The target is a cupin domain-containing protein with this sequence: MKIVRVYSGDDGESHFEDVTAEEMVNIVNKVGSGDVTLGLRPSPSFSDYHNAPRLQYVVNLSGTAEFECADGTKCQMEPGDILVAEDLEGHGHIARSLGDTPRASLAVPLESKTR

The starting antibody Fv, its heavy chain (HC) and light chain (LC) each numbered sequentially, is: VH: EVQLVESGGGLVQPGGSLRLSCAASGFPFSNYFMNWVRQAPGKGLEWVGEIKNNVLSYTTHYAESVKGRFTISRDDSKNSLYLQMNSLKTEDTAVYYCARLYYRSRYLKGGLEYDVPWGQGTTVTVSS VL: DIVMTQTPLSLSVTPGQPASISCKSSQSLRSSIGRNFLNWVLQKPGQSPQRLIYEASNRLSGVPDRFSGSGSGTDFTLKISRVEAEDVGVYYCMQDGKSPTFGQGTKLEIK

Here is the predicted structure of the unmutated complex.
């Protein structure tokens, strides 16, 4: 299970970092108010640079996702992988659905926190 | 060598104006948000304000004590940060530093992990 | 703005003895993944400030291991296990999770 955080630095750009299982336990315990949402995307698909819509984590349920930051770094997410999305401002990231399997994902809101 | 050099300090009367400069070298200055921090004689460090980069449209934020009187600007082509100080008060007497205050370890690959050393500062004295 | 409060504001320590400095923030400095955006900064006499600790507990390169940071959320501590003469100066906590703010400083002196 891969767990990756995307966040905005003091350069206004999105960056990835790995999240440990211990750190993820902290996230699970701090679910915010708001709807848990099911996302469905065709594959292949492309979403140009955008920010996370809220503090959330996204569990990939089917298909392969690829996220890309402006420095060219990419992160591929398989079913069972989790993206902790925290880049609420700045340039944002690109999101793709790869291959032939339509992407399904579950987005869980997080509590508002310091960035 | 990574370096910040402040200049433009001096003696000024209350109600006067002064413009400080900060020359950056040895790191990609234009990529980063930058800060002004001051230290009154015998006192602690006080954050003055921040300017973001072009990605966030050079948006600025200020400490309440200077809001409306101080303006931060930057010229990325010259790797320079500026502080315009108007309506100066005696309590603005301080050493002024420019700084990059943000620092993270695991986020830094390539150009993000510069612990930028503080410069020597520039002294502003506001007195009759 | 996040208010940072340090205690004590002054410390006199015999060389070789431990020192401890507390910092409280008015809001949690803890990120969603549990990282704490709290720094410790030292200003030695006649010098510019320098960072010692980032993310509450991580020493910058070149900082002696007698310095240790701890804490989470709103409560943080800097400890010096055995104070040396070179450790004199003013210690500040500083948060960088939002627009940065500093504690009042703790002056460390040798007695």
């Amino acid at each position: 299970m891969k767990i990756v955080r995307v966040y905005s630095g003091d350069d206004g750009e999105s960056h990835f970092e790995d999240v440990t299982a211990e750190e993820m336990v902290n996230i699970v315990n701090k679910v915010g108010s708001g709807d848990v949402t099911l996302g469905l995307r065709p594959s292949p698909s492309f979403s140009d640079y955008h920010n996370a819509p809220r503090l959330q984590y996204v569990v990939n349920l089917s298909g392969t996702a690829e996220f890309e930051c402006a420095d060219g770094t990419k992160c591929q997410m398989e079913p069972g992988d989790i993206l902790v999305a925290e880049d609420l401002e700045g340039h944002g990231h690109i999101a793709r659905s790869l291959g032939d399997t339509p992407r399904a994902s579950l987005a869980v809101p997080l509590e508002s926190k310091t960035r | 060598e990574v370096q910040l050099v402040e200049s433009g300090g001096g003696l000024v009367q209350p109600g006067g104006s002064l413009r400080l400069s900060c020359a950056a070298s040895g790191f990609p200055f234009s990529n980063y948000f930058m800060n002004w921090v001051r230290q009154a004689p015998g006192k602690g460090l006080e954050w003055v304000g921040e300017i973001k980069n072009n990605v966030l449209s050079y948006t600025t934020h200020y400490a309440e004590s200077v809001k409306g009187r101080f303006t931060i600007s930057r010229d990325d082509s010259k790797n320079s940060l500026y502080l315009q100080m108007n309506s100066l008060k005696t309590e603005d007497t301080a050493v002024y530093y420019c700084a990059r205050l943000y620092y993270r370890s695991r986020y830094l690959k390539g150009g993000l992990e510069y612990d930028v050393p503080w410069g020597q500062g520039t002294t502003v004295t506001v007195s009759s | 703005d996040i208010v940072m409060t340090q205690t004590p504001l002054s410390l006199s320590v015999t060389p070789g003895q431990p020192a401890s400095i507390s910092c409280k923030s008015s809001q949690s400095l803890r990120s969603s993944i549990g990282r704490n955006f709290l720094n410790w900064v030292l200003q030695k006499p006649g010098q510019s400030p320098q960072r010692l600790i980032y993310e509450a507990s991580n020493r910058l390169s070149g900082v002696p291991d007698r310095f240790s940071g701890s804490g989470s959320g709103t409560d943080f501590t800097l400890k010096i296990s055995r104070v040396e003469a070179e450790d004199v100066g003013v210690y500040y906590c500083m948060q960088d999770g939002k627009s940065p703010t500093f504690g009042q400083g703790t002056k460390l002196e040798i007695k």

All structures and effects described here are model-based predictions, and none has been tested by experiment.

The first step is HC Y102W/LC F37Y, and the variant's predicted grip on the target is tighter than before. HC Y102, in CDR-H3, rests against target G9 and D10; tryptophan keeps both contacts and extends to target Y7 and R115. In CDR-L1, LC F37 only grazes target R5 and R115, whereas tyrosine lies against target T114. A salt bridge also forms between HC E50 and target R115. The broader indole ring plausibly covers more surface, but the two edits cannot be credited separately. This variant becomes the parent, the design on which further edits are made.

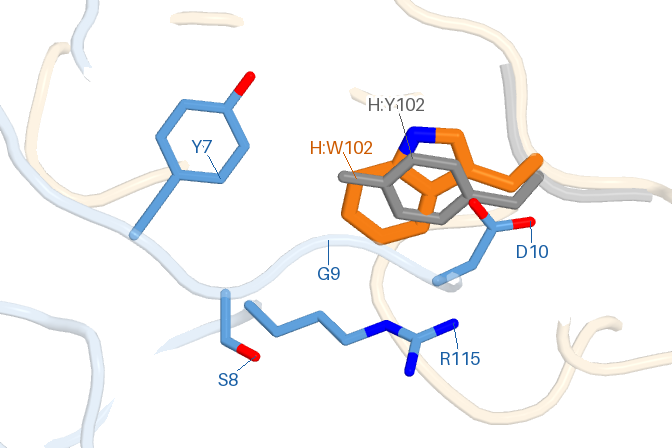
HC Y102W is shown with target Y7, G9, D10 and R115, the old side chain in gray, the new in orange and the target residues in blue. The close-ups each come from a single predicted structure, whose polar contacts are dashed; some don't hold up in repeat predictions, and the text doesn't count them.

Binding after HC N53T/LC I33A is predicted to be far weaker. In the parent, HC N53 of CDR-H2 hydrogen-bonds to the backbone of target D11, and LC I33 of CDR-L1 fits against target R5, V19 and I27. The variant cannot be placed reliably, so its contacts are unknown. Threonine may fall short of the backbone, and alanine offers much less nonpolar surface than isoleucine. Neither edit is kept.

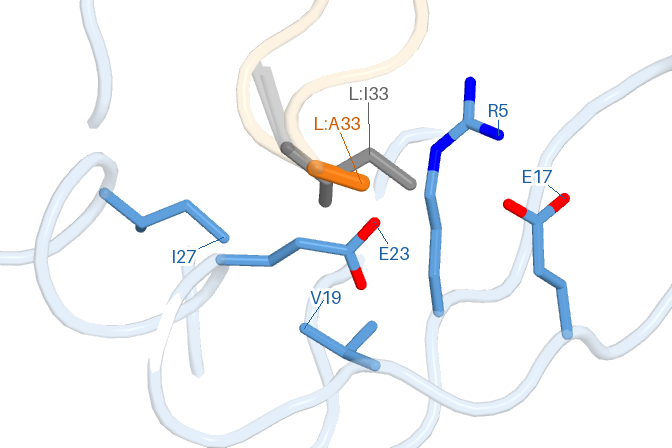
LC I33A is overlaid on the parent's pose, near target R5, V19, E23 and I27.

The computed effect of LC S31D/G97L on binding is strongly unfavorable. LC S31 of CDR-L1 only brushes target T114 in the parent, while LC G97 of CDR-L3 shares a main-chain hydrogen bond with target R115. No dependable structure emerges for the variant. Leucine might crowd a close backbone approach that glycine permits, although the new charge on aspartate could also be responsible. The parent stands.

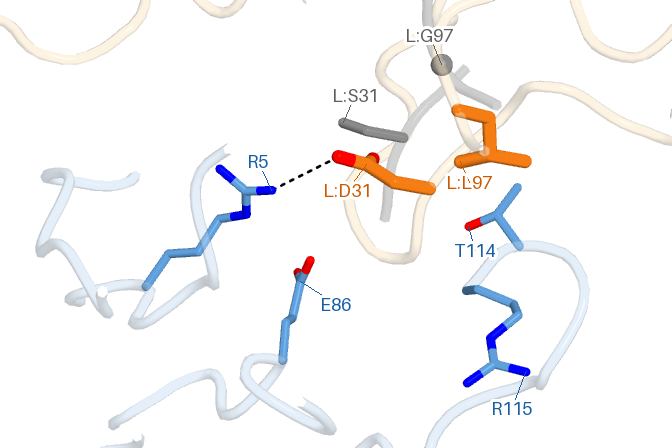
LC S31D/G97L is shown with target R5, E86, T114 and R115.

The next step, HC F33H/LC S28N, is classed as affinity-reducing in the prediction. HC F33, in CDR-H1, covers the target loop at D10, D11 and G12 and makes a main-chain hydrogen bond with D10. Histidine keeps that bond and adds another to the same residue's backbone, but no longer covers D11 or G12. LC position 28 remains at the fringe of target T114. Elsewhere, the salt bridges from HC E50 to target R115 and from HC K52 to target E89 disappear. The extra hydrogen bond apparently does not repay these losses, and the edits are dropped.

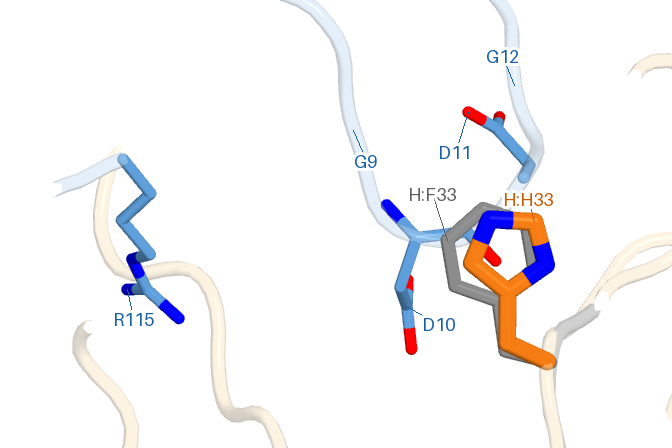
HC F33H is shown beside target G9, D10, D11 and G12.

Applied to the parent, HC Y107H/LC S32D is expected to disfavor binding heavily. HC Y107 of CDR-H3 has no persistent partner in this parent, while LC S32 of CDR-L1 hydrogen-bonds to target E86. Aspartate would replace that hydroxyl with a negative charge next to another carboxylate. Repulsion is a reasonable inference, but the variant's placement is uncertain and the HC edit may contribute. The parent is retained.

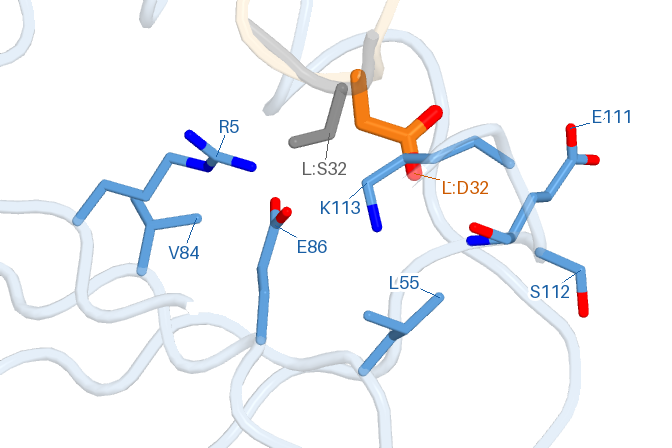
LC S32D is overlaid on the parent's pose, among target L55, V84, E86 and S112.

The HC K52N/V55Q variant's modelled grip is far looser than the parent's. Both positions lie in CDR-H2, where K52 forms a salt bridge with target E89 and V55 nestles against target G12, G90 and H91. Asparagine is shorter than lysine and uncharged, and glutamine puts a flexible polar group where a compact nonpolar one sat. Either could be costly, though there is no trustworthy structure to show it. Both are discarded.

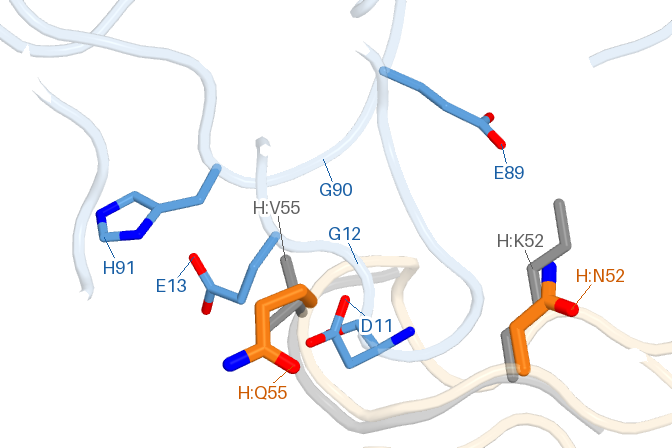
HC K52N/V55Q is overlaid on the parent's pose, with target G12, E89, G90 and H91.

Predicted binding after LC S32L/Y37V is stronger. Leucine at LC 32 gives up serine's hydrogen bond to target E86 and instead settles among target K30, L55, E86, L110 and S112. Valine at LC 37 touches target T114, as tyrosine did. New hydrogen bonds join the LC S31 backbone to target K30 and LC K98 to the backbone of target K113, while contacts with target D18 and V19 are lost. The two target leucines suggest that this site suits a nonpolar side chain despite its charged neighbors, although the step does not isolate S32L. Both edits pass into the new parent.

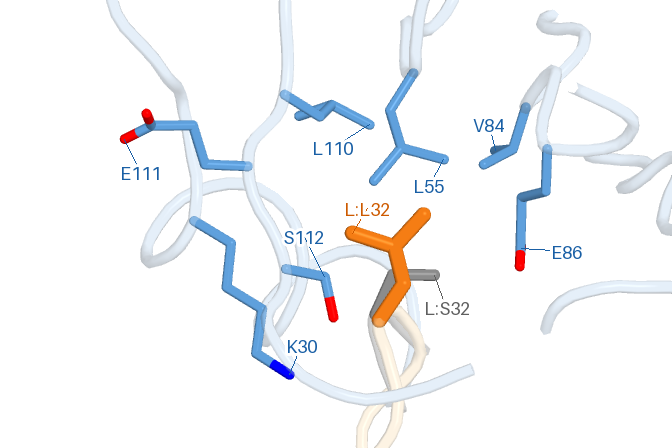
LC S32L is shown among target K30, L55, E86, L110 and S112.

For LC L29F/L32M, the computed effect on binding is unfavorable. Methionine still meets target L55, E86 and L110 and adds V84, but it leaves target K30 and S112. LC L29 of CDR-L1 has only a glancing contact with target T114, and phenylalanine finds no lasting partner. Hydrogen bonds to target K30, K113 and T114 are lost as contacts form around target E17 to V19. CDR-L1 may therefore sit differently, through either edit. The parent is unchanged.

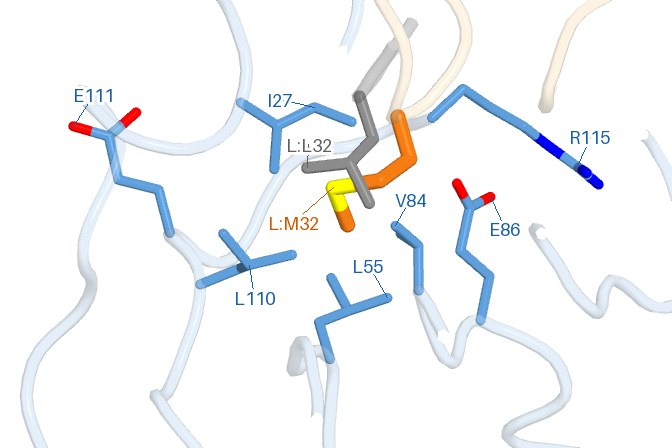
LC L32M is shown with target L55, V84, E86 and L110.

The prediction marks HC F33V/LC L32T as sharply affinity-reducing. Valine at HC 33 still touches target D10, but loses the main-chain hydrogen bond and the contacts with target D11 and G12. Threonine at LC 32 reaches only target L55 and E86, and neighboring backbone hydrogen bonds to target K30 and T114 vanish. Smaller, beta-branched side chains seem to leave both sites underfilled, and neither is carried forward.

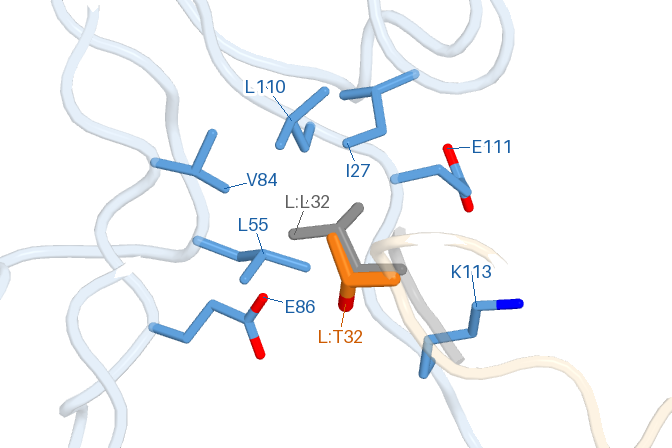
LC L32T is shown near target L55, V84, E86 and L110.

Made on the same parent, HC V55A/LC I33V is predicted to disfavor binding. Alanine at HC 55 has no stable contact where valine met target G12, G90 and H91. Valine at LC 33 keeps target R5 and I27 but no longer reaches target E23. Both edits preserve nonpolar character while removing carbon atoms, which suggests that reach matters at one or both sites. The variant is set aside.

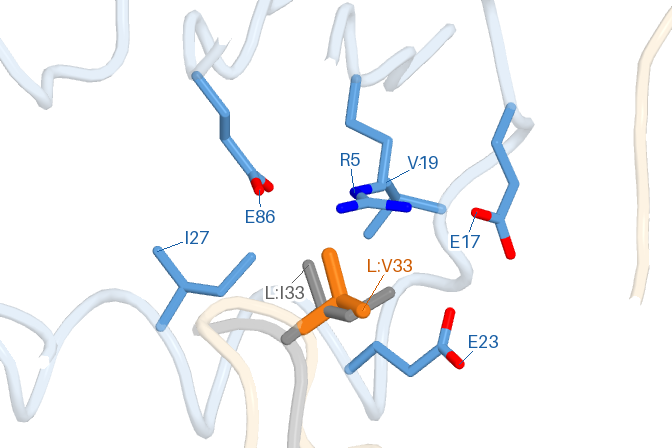
LC I33V is shown beside target R5, E23 and I27.

The LC L32S/G97R variant's predicted grip is much looser than before. Serine recovers its hydrogen bond to target E86 at the expense of leucine's broad packing. Arginine at LC 97 loses the main-chain bond to target R115 and merely skims target K113 and T114. The antibody also shifts on the target, and target D10 loses both its contact with HC Y32 and its salt bridge with HC R100. Since earlier parents accommodate serine at LC 32, the loss of glycine is the likelier cause of the shift. Neither edit is kept.

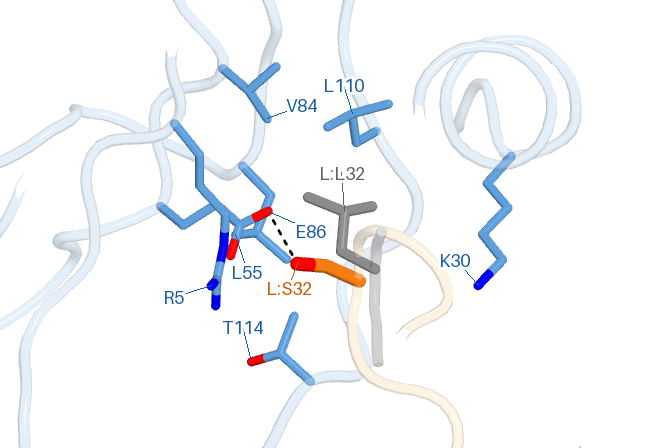
LC L32S is shown with target K30, L55, E86 and L110.

Binding after HC N31K/LC R30E is computed to be stronger. HC position 31, in CDR-H1, stays at the edge of target D10 and D11 with either side chain. The clearer change is in CDR-L1, where LC R30 makes a backbone hydrogen bond to target T114 and, in the starting design, lies near the like-charged target K30. Glutamate gives up that bond but rests against the lysine and forms a salt bridge with it. Charge pairing is a plausible source of the gain, though the lysine edit is not tested alone. This variant becomes the parent.

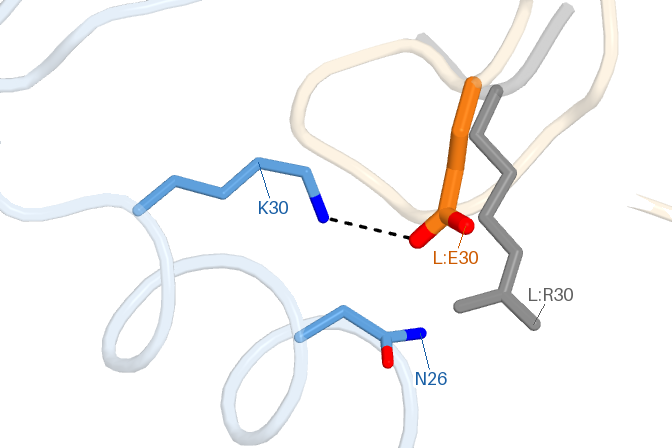
LC R30E is shown with target N26 and K30.

The expected effect of HC V55F/W102Y on binding is unfavorable. Phenylalanine at HC 55 retains target G90 and H91 but, despite its size, misses target G12. Tryptophan at HC 102 covers target G9 and D10 in this parent, while tyrosine covers only D10. The LC S31 backbone also loses a hydrogen bond to target T114. Each edit uncovers a target glycine, suggesting a poorer fit against exposed backbone. The parent is kept.

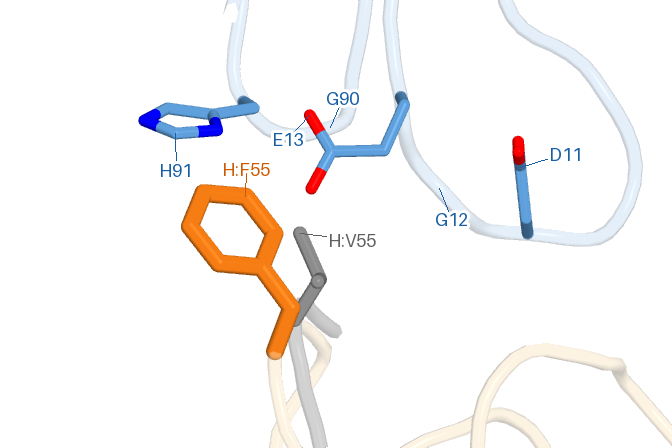
HC V55F is shown beside target G12, G90 and H91.

The step HC Y32N/LC L29N is predicted to be affinity-reducing. HC Y32 of CDR-H1 lies against target D10 and D11, whereas asparagine hardly reaches D10. Its neighbor HC F33 loses its main-chain bond to target D10 and its contacts with D11 and G12, although CDR-H3 gains contacts with target Y7 and R115. LC position 29 stays marginal to target T114. The tyrosine ring may thus help seat CDR-H1 on the target loop. These edits are dropped.

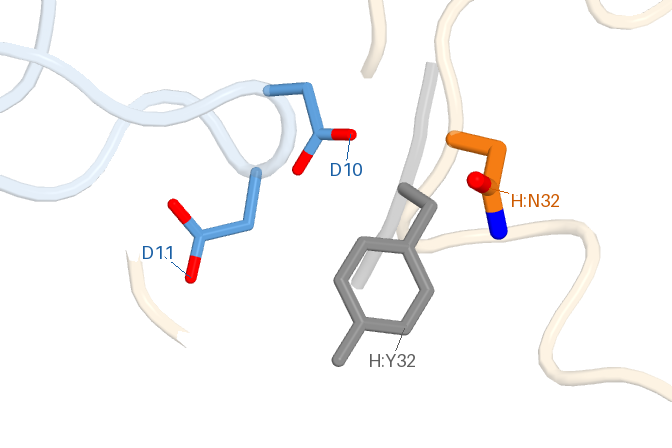
HC Y32N is shown with target D10 and D11.

The best design overall carries HC N31K/Y102W and LC R30E/S32L/F37V relative to the start: VH: EVQLVESGGGLVQPGGSLRLSCAASGFPFSKYFMNWVRQAPGKGLEWVGEIKNNVLSYTTHYAESVKGRFTISRDDSKNSLYLQMNSLKTEDTAVYYCARLWYRSRYLKGGLEYDVPWGQGTTVTVSS VL: DIVMTQTPLSLSVTPGQPASISCKSSQSLESLIGRNVLNWVLQKPGQSPQRLIYEASNRLSGVPDRFSGSGSGTDFTLKISRVEAEDVGVYYCMQDGKSPTFGQGTKLEIK

It is predicted to bind far better than the starting design, and its modelled interface is of moderate confidence.

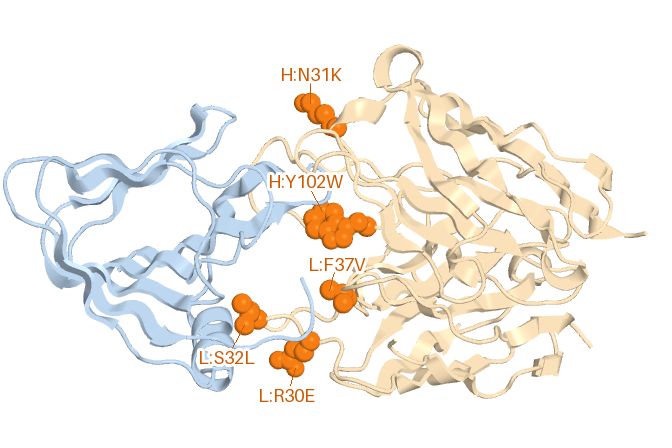
The whole final complex is shown with the target in pale blue, the binder in pale orange and the side chains that differ from the start as orange spheres.

The predictions favor a binder that covers the target's G9 to G12 segment with aromatic rings: tyrosine at HC 32, phenylalanine at HC 33 and tryptophan at HC 102. Around them, HC R100 pairs with target D10, HC N53 bonds to the backbone of target D11, and HC K52 pairs with target E89. At HC 55, a compact valine appears to span target G12, G90 and H91 best.

On the light chain, they favor leucine at LC 32 against target L55 and L110, isoleucine at LC 33 against target I27, and an acidic residue at LC 30 facing target K30. LC R35 supplies salt bridges to target E17 and E23, valine suffices at LC 37, and LC 97 is best left as glycine. Because the edits come in pairs, these preferences remain inferences. With that caution, the predictions argue against shrinking the aromatic and aliphatic contact residues, removing the charge at HC 52, placing a carboxylate at LC 32 beside target E86, or adding bulk at LC 97.